# Designing a minibinder against YbeY

The target was the endoribonuclease YbeY from Alphaproteobacteria.

Target sequence: MSDEPESTTFEIAVSVHDAAWLDALGDLEVRARSAVTTALGHLEVGGQPLEVSLVFTDDAEQRILNRDYRQSDRATNVLSFPNMADDAGTPAGLPRLLGDVVLARETIAREAAEQGKSLADHSTHLVVHGTLHLLGYDHDEAAEAAAMEALEIAILAALGIADPYAGDAAAARQAEGTNHG

Starting binder: MLEELIELFIKDPHIYAIRAAIVDEILDENGNDAEKVEKDMEEVVKIFKENGVSDRQIIRFKAGVEYMLKNR

Co-folded model of the target and the binder:
């Protein structure tokens, strides 16, 4: 039996509003599309045409969006705006829109540098993170956070990216004192 | 607020959340008065067309207004 199920069409609209993104990552669109496709495939979300909007912008524009929408995510490096329309709200002939993931370059670049990560890896992680939010995952409680992080680790591993939370565990051990390791 | 959202969207029509905010604002300003909602929607559509917003985005905007009017 084939490992390929029915063809699943993911439309991934990539908008680059801050050209400095492209200066830093010439293959930004390819990376972003791979991140979303891998995340959706891992969770077997398909079965109907879907659309995700990715917006690569700057801190100023994202601050405006955060103010107006009051996204609950405490990290303002990425905003996720799930689309509330169900199948009945999708216009005929158009894919179902999952929503937007909006990434702010300066904050993400600073975080990557602070964490010893490449911009490519860190931004890819945040695209995956935002995509999971569009699918209804969150991290308000410890069990939910652990489940979401486990999915992120697995999806990023399929993309060849190291566990993004390993540094957090090391930093937490140092902050809490003695460590024999 | 509506005018600011429209200006932001036509400047950068790739952020679909702003389109959704425009829909919400139209309904917030007019409640469930379908005639007033439709009038405001048509005015926004005219501005979108004049500023090069794609037909696909306009179709989704109209569908969003219709969906929210039915479900509020």
């Amino acid at each position: 039996m084939s490992d390929e199920p029915e063809s699943t069409t993911f439309e991934i609209a990539v908008s680059v509003h801050d050209a400095a993104w492209l200066d830093a990552l010439g293959d930004l669109e390819v990376r972003a599309r791979s991140a979303v496709t891998t995340a959706l495939g891992h969770l077997e979300v398909g079965g109907q045409p879907l659309e995700v909007s990715l917006v690569f912008t700057d801190d100023a524009e994202q601050r405006i969006l955060n103010r107006d929408y009051r996204q609950s995510d405490r990290a303002t490096n990425v905003l996720s705006f799930p689309n509330m329309a169900d199948d009945a709200g999708t216009p005929a002939g158009l894919p179902r829109l999952l929503g937007d993931v909006v990434l702010a370059r300066e904050t993400i670049a600073r975080e990557a540098a602070e964490q010893g990560k490449s911009l490519a890896d860190h931004s890819t992680h945040l695209v995956v993170h935002g995509t999971l939010h569009l699918l209804g995952y969150d991290h308000d409680e410890a069990a939910e956070a652990a489940a979401m992080e486990a999915l992120e680790i697995a999806i990023l591993a399929a993309l060849g990216i190291a566990d993004p939370y390993a540094g957090d565990a090391a930093a937490a051990r140092q902050a809490e004192g003695t460590n024999h390791g | 607020m509506l005018e600011e959202l429209i200006e932001l969207f036509i400047k950068d029509p790739h952020i679909y959340a702003i389109r959704a905010a425009i829909v919400d604002e139209i309904l917030d300003e007019n409640g469930n008065d379908a005639e007033k909602v439709e009038k405001d929607m048509e005015e926004v559509v005219k501005i979108f067309k004049e500023n090069g917003v794609s037909d696909r985005q306009i179709i989704r905007f109209k569908a969003g207004v219709e969906y929210m009017l039915k479900n509020r």

All structures and binding effects were predicted by computer, not measured.

## A17Q

With A17Q in place, the binder was predicted to match the starting design. Early in helix 2, Ala17 had touched the target's Phe81 and made a backbone hydrogen bond to Asp100. Glutamine kept both and reached Tyr69 too, without evident benefit, so alanine stayed.

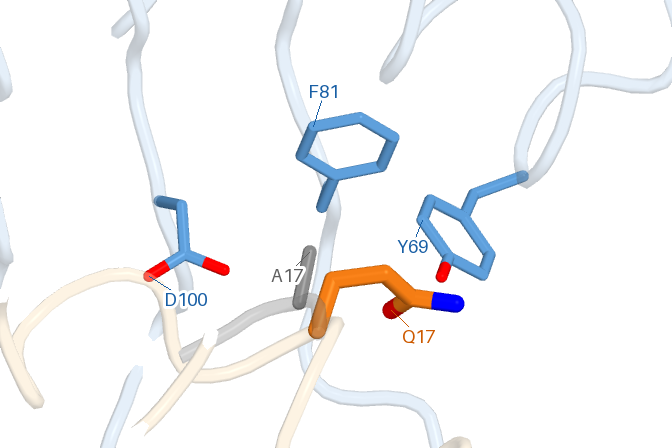
A17Q beside target Tyr69, Phe81 and Asp100, with the old side chain gray, the new one orange and target residues blue. These views use one predicted model apiece and draw its polar contacts as dashes; the discussion ignores those that don't recur across predictions.

## R60S

With R60S, the binder was expected to bind less avidly. Arg60, in helix 4, had formed a salt bridge with the target's Glu51, leaned on Leu94 and hydrogen-bonded to the Pro95 backbone. The variant could not be placed reliably, perhaps because serine was too short for these roles, and it was dropped.

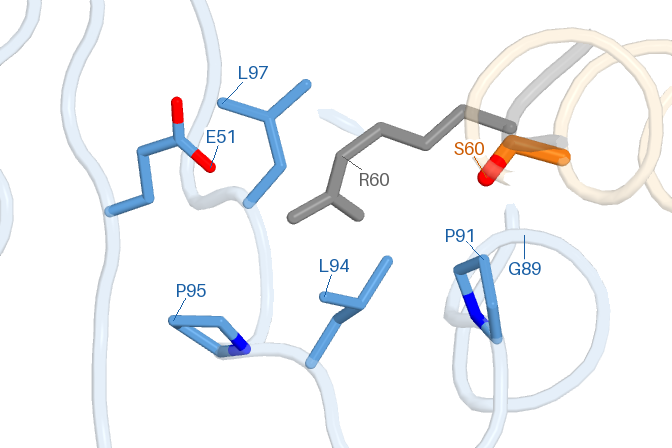
R60S with target Glu51, Leu94 and Pro95.

## D12F

Taken on its own, D12F appeared to favor binding in the model. Asp12, in the loop after helix 1, had touched only the target's His17. Phenylalanine also reached Val55, Glu61, Leu65 and Val102, a largely nonpolar patch that probably suited a ring better than a negative charge.

The binder shifted: its Leu8 met the target's Tyr69, and its Lys11 bonded to Glu61 and the His17 backbone, while its residues 15 to 17 gave up some contacts. This became the best design so far.

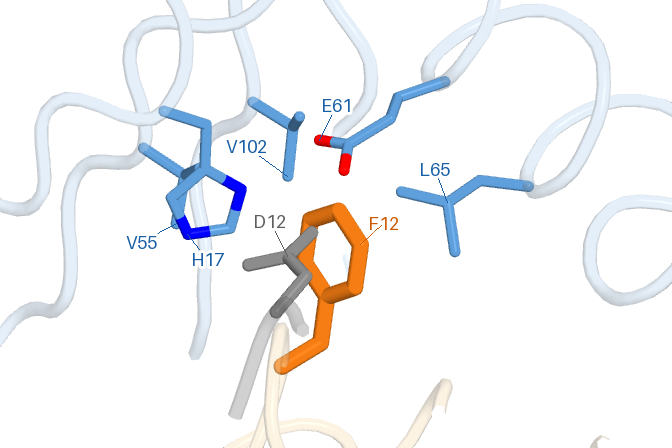
D12F with target His17, Val55, Glu61, Leu65 and Val102, the old binder overlaid on the new pose.

## K11N, I15R and R56M

With K11N, I15R and R56M in place, the binder was predicted to fall far short of the best design so far. Lys11 had paired with the target's Glu61, Arg56 with Glu11 and Glu51, and Ile15 had rested against Leu65, Phe81 and Asp100. No dependable pose emerged. Removing salt bridges and putting a charge beside nonpolar residues could each have hurt, and all three mutations were discarded.

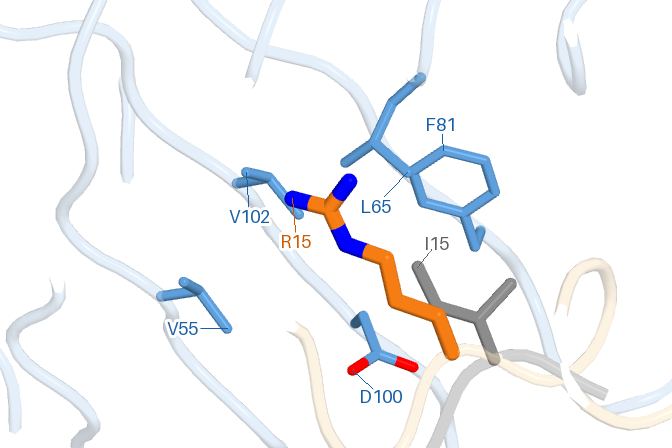
I15R near target Leu65, Phe81 and Asp100, the variant overlaid on the earlier pose.

## A17Q, A63H and M68Y

With A17Q, A63H and M68Y, the binder was expected to bind more avidly. In helix 4, Ala63 had only grazed the target's Ala88 and Pro91, whereas histidine lay against both and Thr90, and hydrogen-bonded to the Ala88 backbone. Gln17 firmed up a faint contact with Tyr69, and Tyr68 brushed Asp86, where methionine had held nothing steadily. This variant could not separate their contributions, and all three were carried forward.

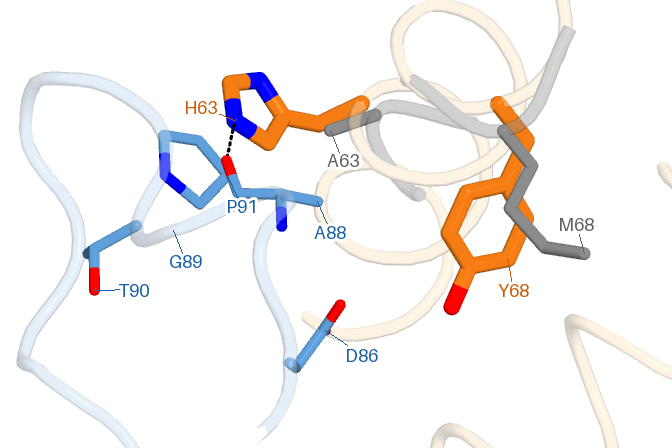
A63H and M68Y with target Asp86, Ala88, Thr90 and Pro91.

## Y68L

By itself, Y68L appeared binding-neutral in the prediction. Leucine lost tyrosine's glancing contact with the target's Asp86, which suggested that this contact mattered little. Tyr68 was retained.

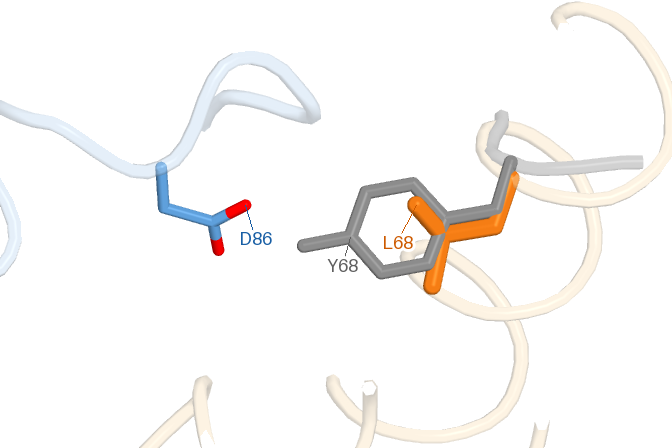
Y68L near target Asp86.

## I15L, R60Y and H63S

With I15L, R60Y and H63S in place, the modelled binder greatly underperformed the best design so far. Leu15 lost the target's Leu65. Tyr60 kept the hydrogen bond to Pro95 and gained Leu97, but could not form a salt bridge with Glu51. Ser63 bonded to the Gly89 backbone while giving up Ala88 and Thr90. The binder's Arg19 also lost its salt bridge with Asp86. No single mutation could be blamed, and none was kept.

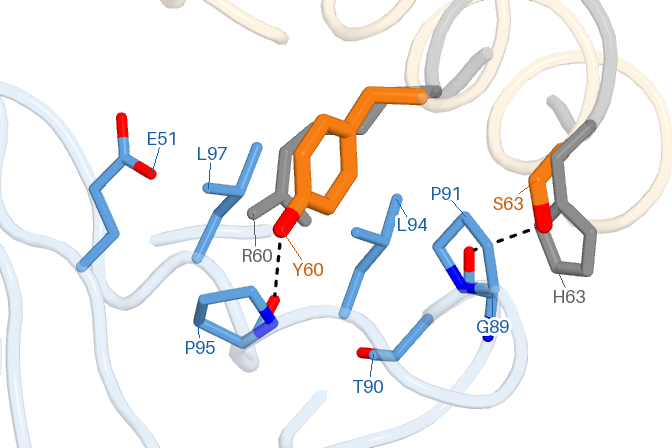
R60Y and H63S with target Glu51, Gly89, Pro91 and Pro95.

## Y67K

With Y67K, the binder was expected to bind much as before. Tyr67, in helix 4, had lain against the target's Asp87 and Ala88. Lysine touched only Ala88 and formed no salt bridge with the nearby aspartate. The ring seemed dispensable, but tyrosine stayed.

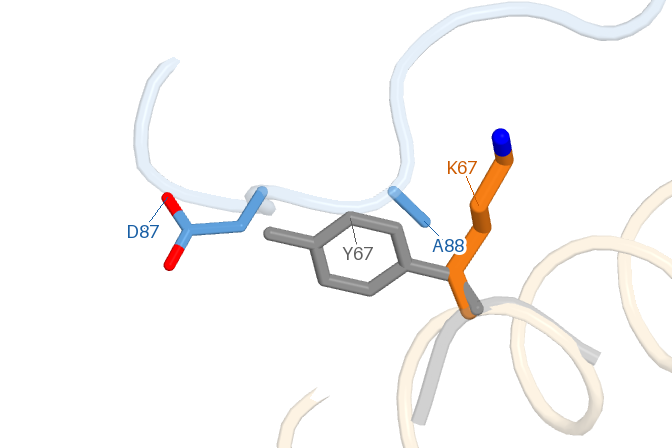
Y67K with target Asp87 and Ala88.

## R56Y

Taken alone, R56Y was predicted to disfavor binding. Tyrosine hydrogen-bonded to the target's Glu51 and still touched Leu94, but lost Pro95 and the salt bridges to Glu11 and Glu51. A neutral hydroxyl was probably a poor substitute for a positive charge between these acids, and Arg56 remained.

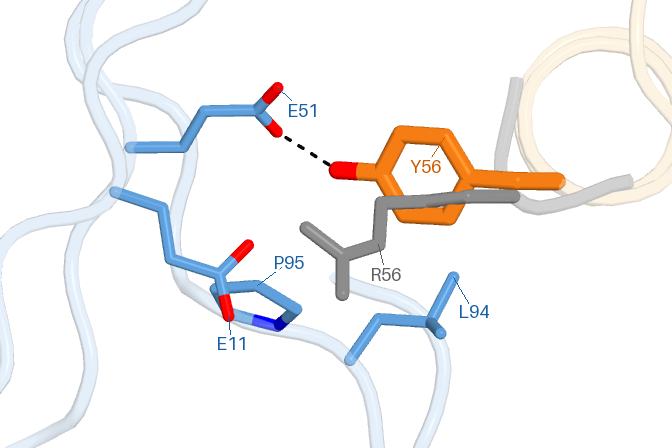
R56Y with target Glu11, Glu51, Leu94 and Pro95.

## Y67F

With Y67F in place, the modelled binder roughly matched the best design so far. Like lysine, phenylalanine kept the target's Ala88 and lost Asp87, again suggesting a tolerant position. The mutation was not adopted.

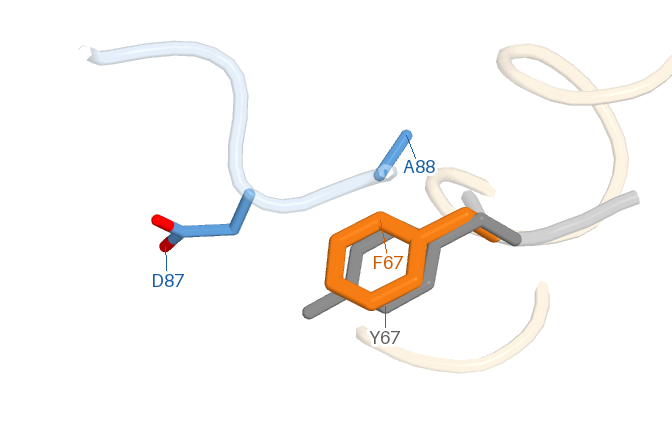
Y67F with target Asp87 and Ala88.

## R60F

With R60F, the binder was expected to hold the target less avidly. The ring lay against the target's Thr90, Pro91, Leu94 and Leu97, but could bond to neither Glu51 nor the Pro95 backbone. Extra nonpolar contact apparently did not replace those polar links, so arginine stayed.

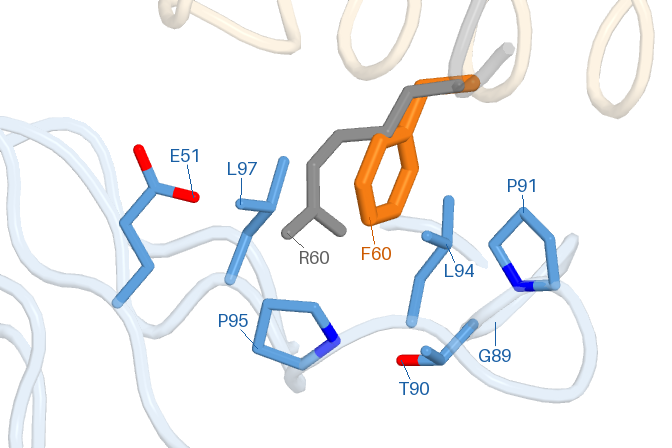
R60F with target Glu51, Thr90, Pro91, Leu94, Pro95 and Leu97.

## Y16F

On its own, Y16F had little predicted effect on binding. At the start of helix 2, phenylalanine kept tyrosine's contacts with the target's Ala85 and Asp86 but lost Asn83. The hydroxyl seemed to add little in this design, and Tyr16 was left in place.

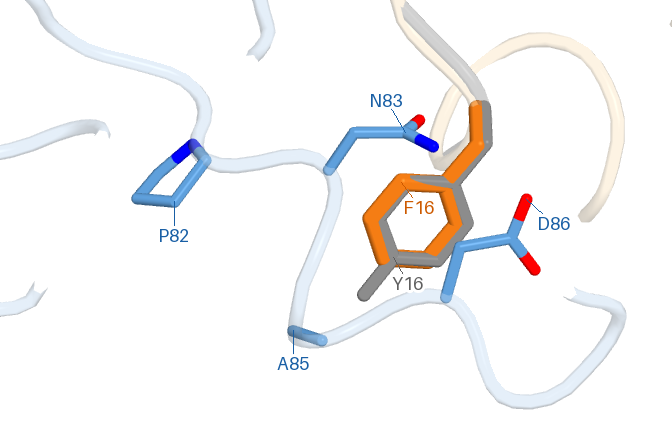
Y16F with target Asn83, Ala85 and Asp86.

## H63V

With H63V in place, the binder was predicted to underperform the best design so far. Valine touched only the target's Pro91, losing Thr90 and Ala88 along with the hydrogen bond. Histidine was kept. Because Y68L and the lone A17Q had changed little, this suggested that His63 had supplied much of the earlier joint gain.

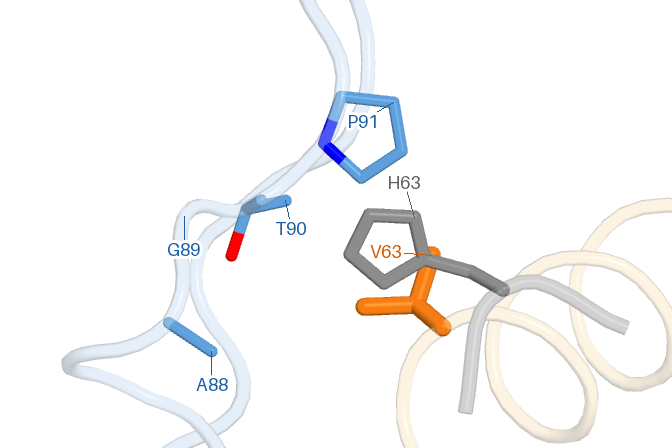
H63V with target Ala88, Thr90 and Pro91.

## F12Q, R56M and H63Y

With F12Q, R56M and H63Y, the binder was expected to bind far less avidly. The mutations removed the ring beside the target's Val55 and Leu65, the charge at Glu11 and Glu51, and the histidine at Ala88. The variant's placement was too uncertain to show new contacts or apportion the loss, and it was set aside.

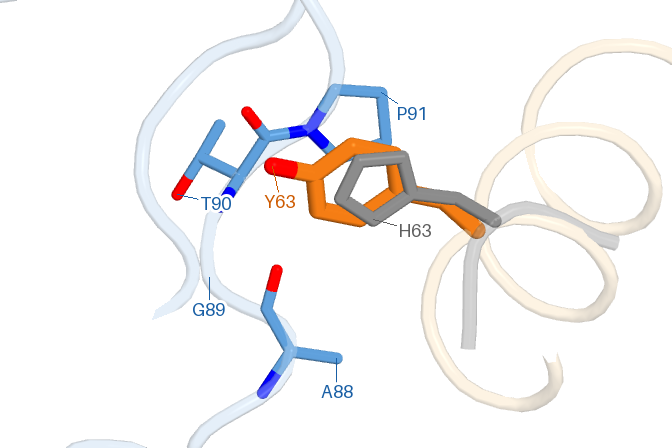
H63Y near target Ala88, Thr90 and Pro91, the variant overlaid on the earlier pose.

## R19Y

Taken on its own, R19Y appeared to disfavor binding in the model. Arg19, in helix 2, had formed a salt bridge with the target's Asp86, whereas tyrosine merely skimmed Ala85. The binder's Tyr16 also traded Asn83 and Asp86 for Met84. A looser polar hold on this loop was a plausible cause, and arginine was retained.

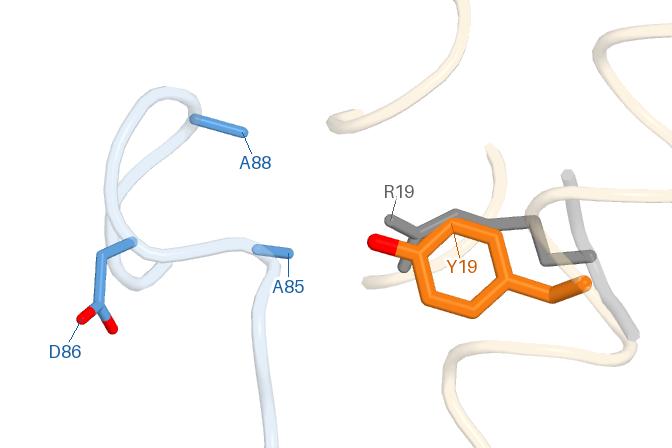
R19Y with target Ala85 and Asp86.

## I15F

With I15F in place, the binder was predicted to outbind the best design so far. This loop residue exchanged the target's Leu65 for Tyr69, kept Phe81 and gained a backbone hydrogen bond to Asp100. The ring probably fitted well between the two aromatic residues. The mutation was carried forward even though the binder's Arg19 lost its salt bridge with Asp86, so that particular pairing seemed inessential.

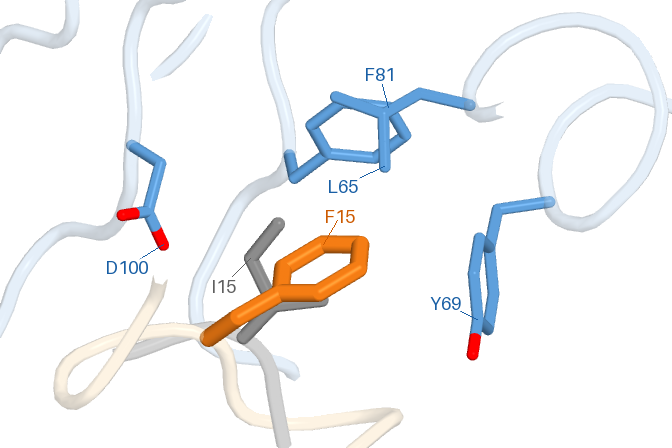
I15F with target Leu65, Tyr69, Phe81 and Asp100.

## R60K

With R60K, the binder was expected to bind far less avidly. Lysine kept the salt bridge with the target's Glu51 and touched Pro91 and Leu94, but lost Leu97 and the hydrogen bond to Pro95. The binder's Phe15 also lost its bond to Asp100. Arginine's longer, forked side chain probably served Glu51 and Pro95 at once, although the contacts did not fully explain so large a drop. Arg60 stayed.

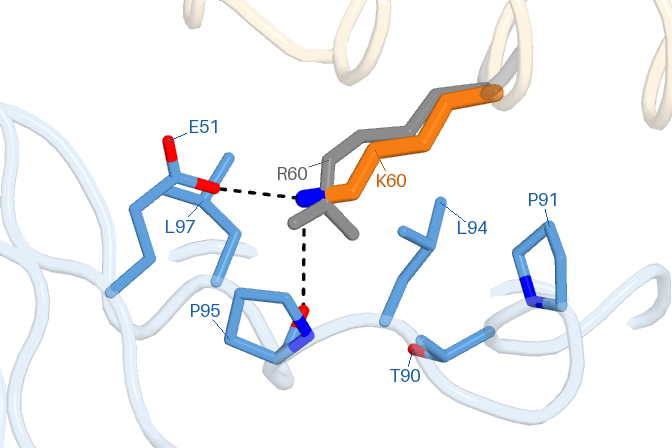
R60K with target Glu51, Pro91, Leu94, Pro95 and Leu97.

## The final design

The best design overall carried D12F, I15F, A17Q, A63H and M68Y. It was predicted to bind far better than the starting design, with a confidently modelled interface.

Final binder: MLEELIELFIKFPHFYQIRAAIVDEILDENGNDAEKVEKDMEEVVKIFKENGVSDRQIIRFKHGVEYYLKNR

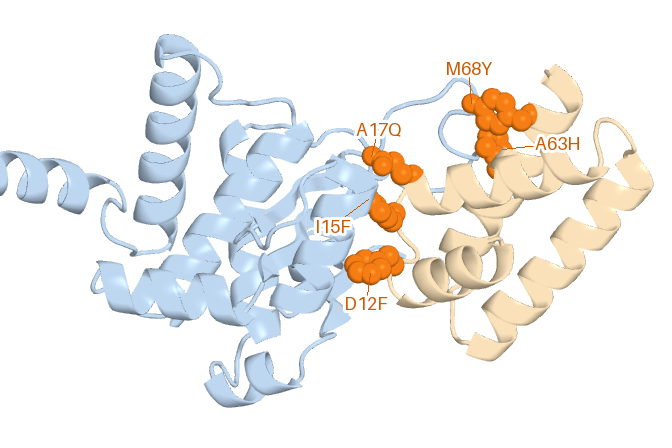
The final complex, with the target pale blue, the binder pale orange and the mutated side chains as orange spheres.

## What this target wants from a binder

The predictions favored aromatic rings in the binder's first loop: Phe12 against the target's Val55 and Leu65, and Phe15 against Tyr69 and Phe81. In helix 4 they favored Arg56 facing the target's Glu11 and Glu51, Arg60 linking Glu51 to the Pro95 backbone, and His63 bonding to the Ala88 backbone. They also preferred arginine to tyrosine at binder position 19, which ended up hydrogen-bonded to the target's Asn83.

Binder positions 16, 17, 67 and 68 tolerated the single mutations tried. The predictions argued against an aspartate at 12, a valine at 63, aromatic replacements for the arginines at 19, 56 and 60, and serine or even lysine at 60, where positive charge alone did not appear to be enough.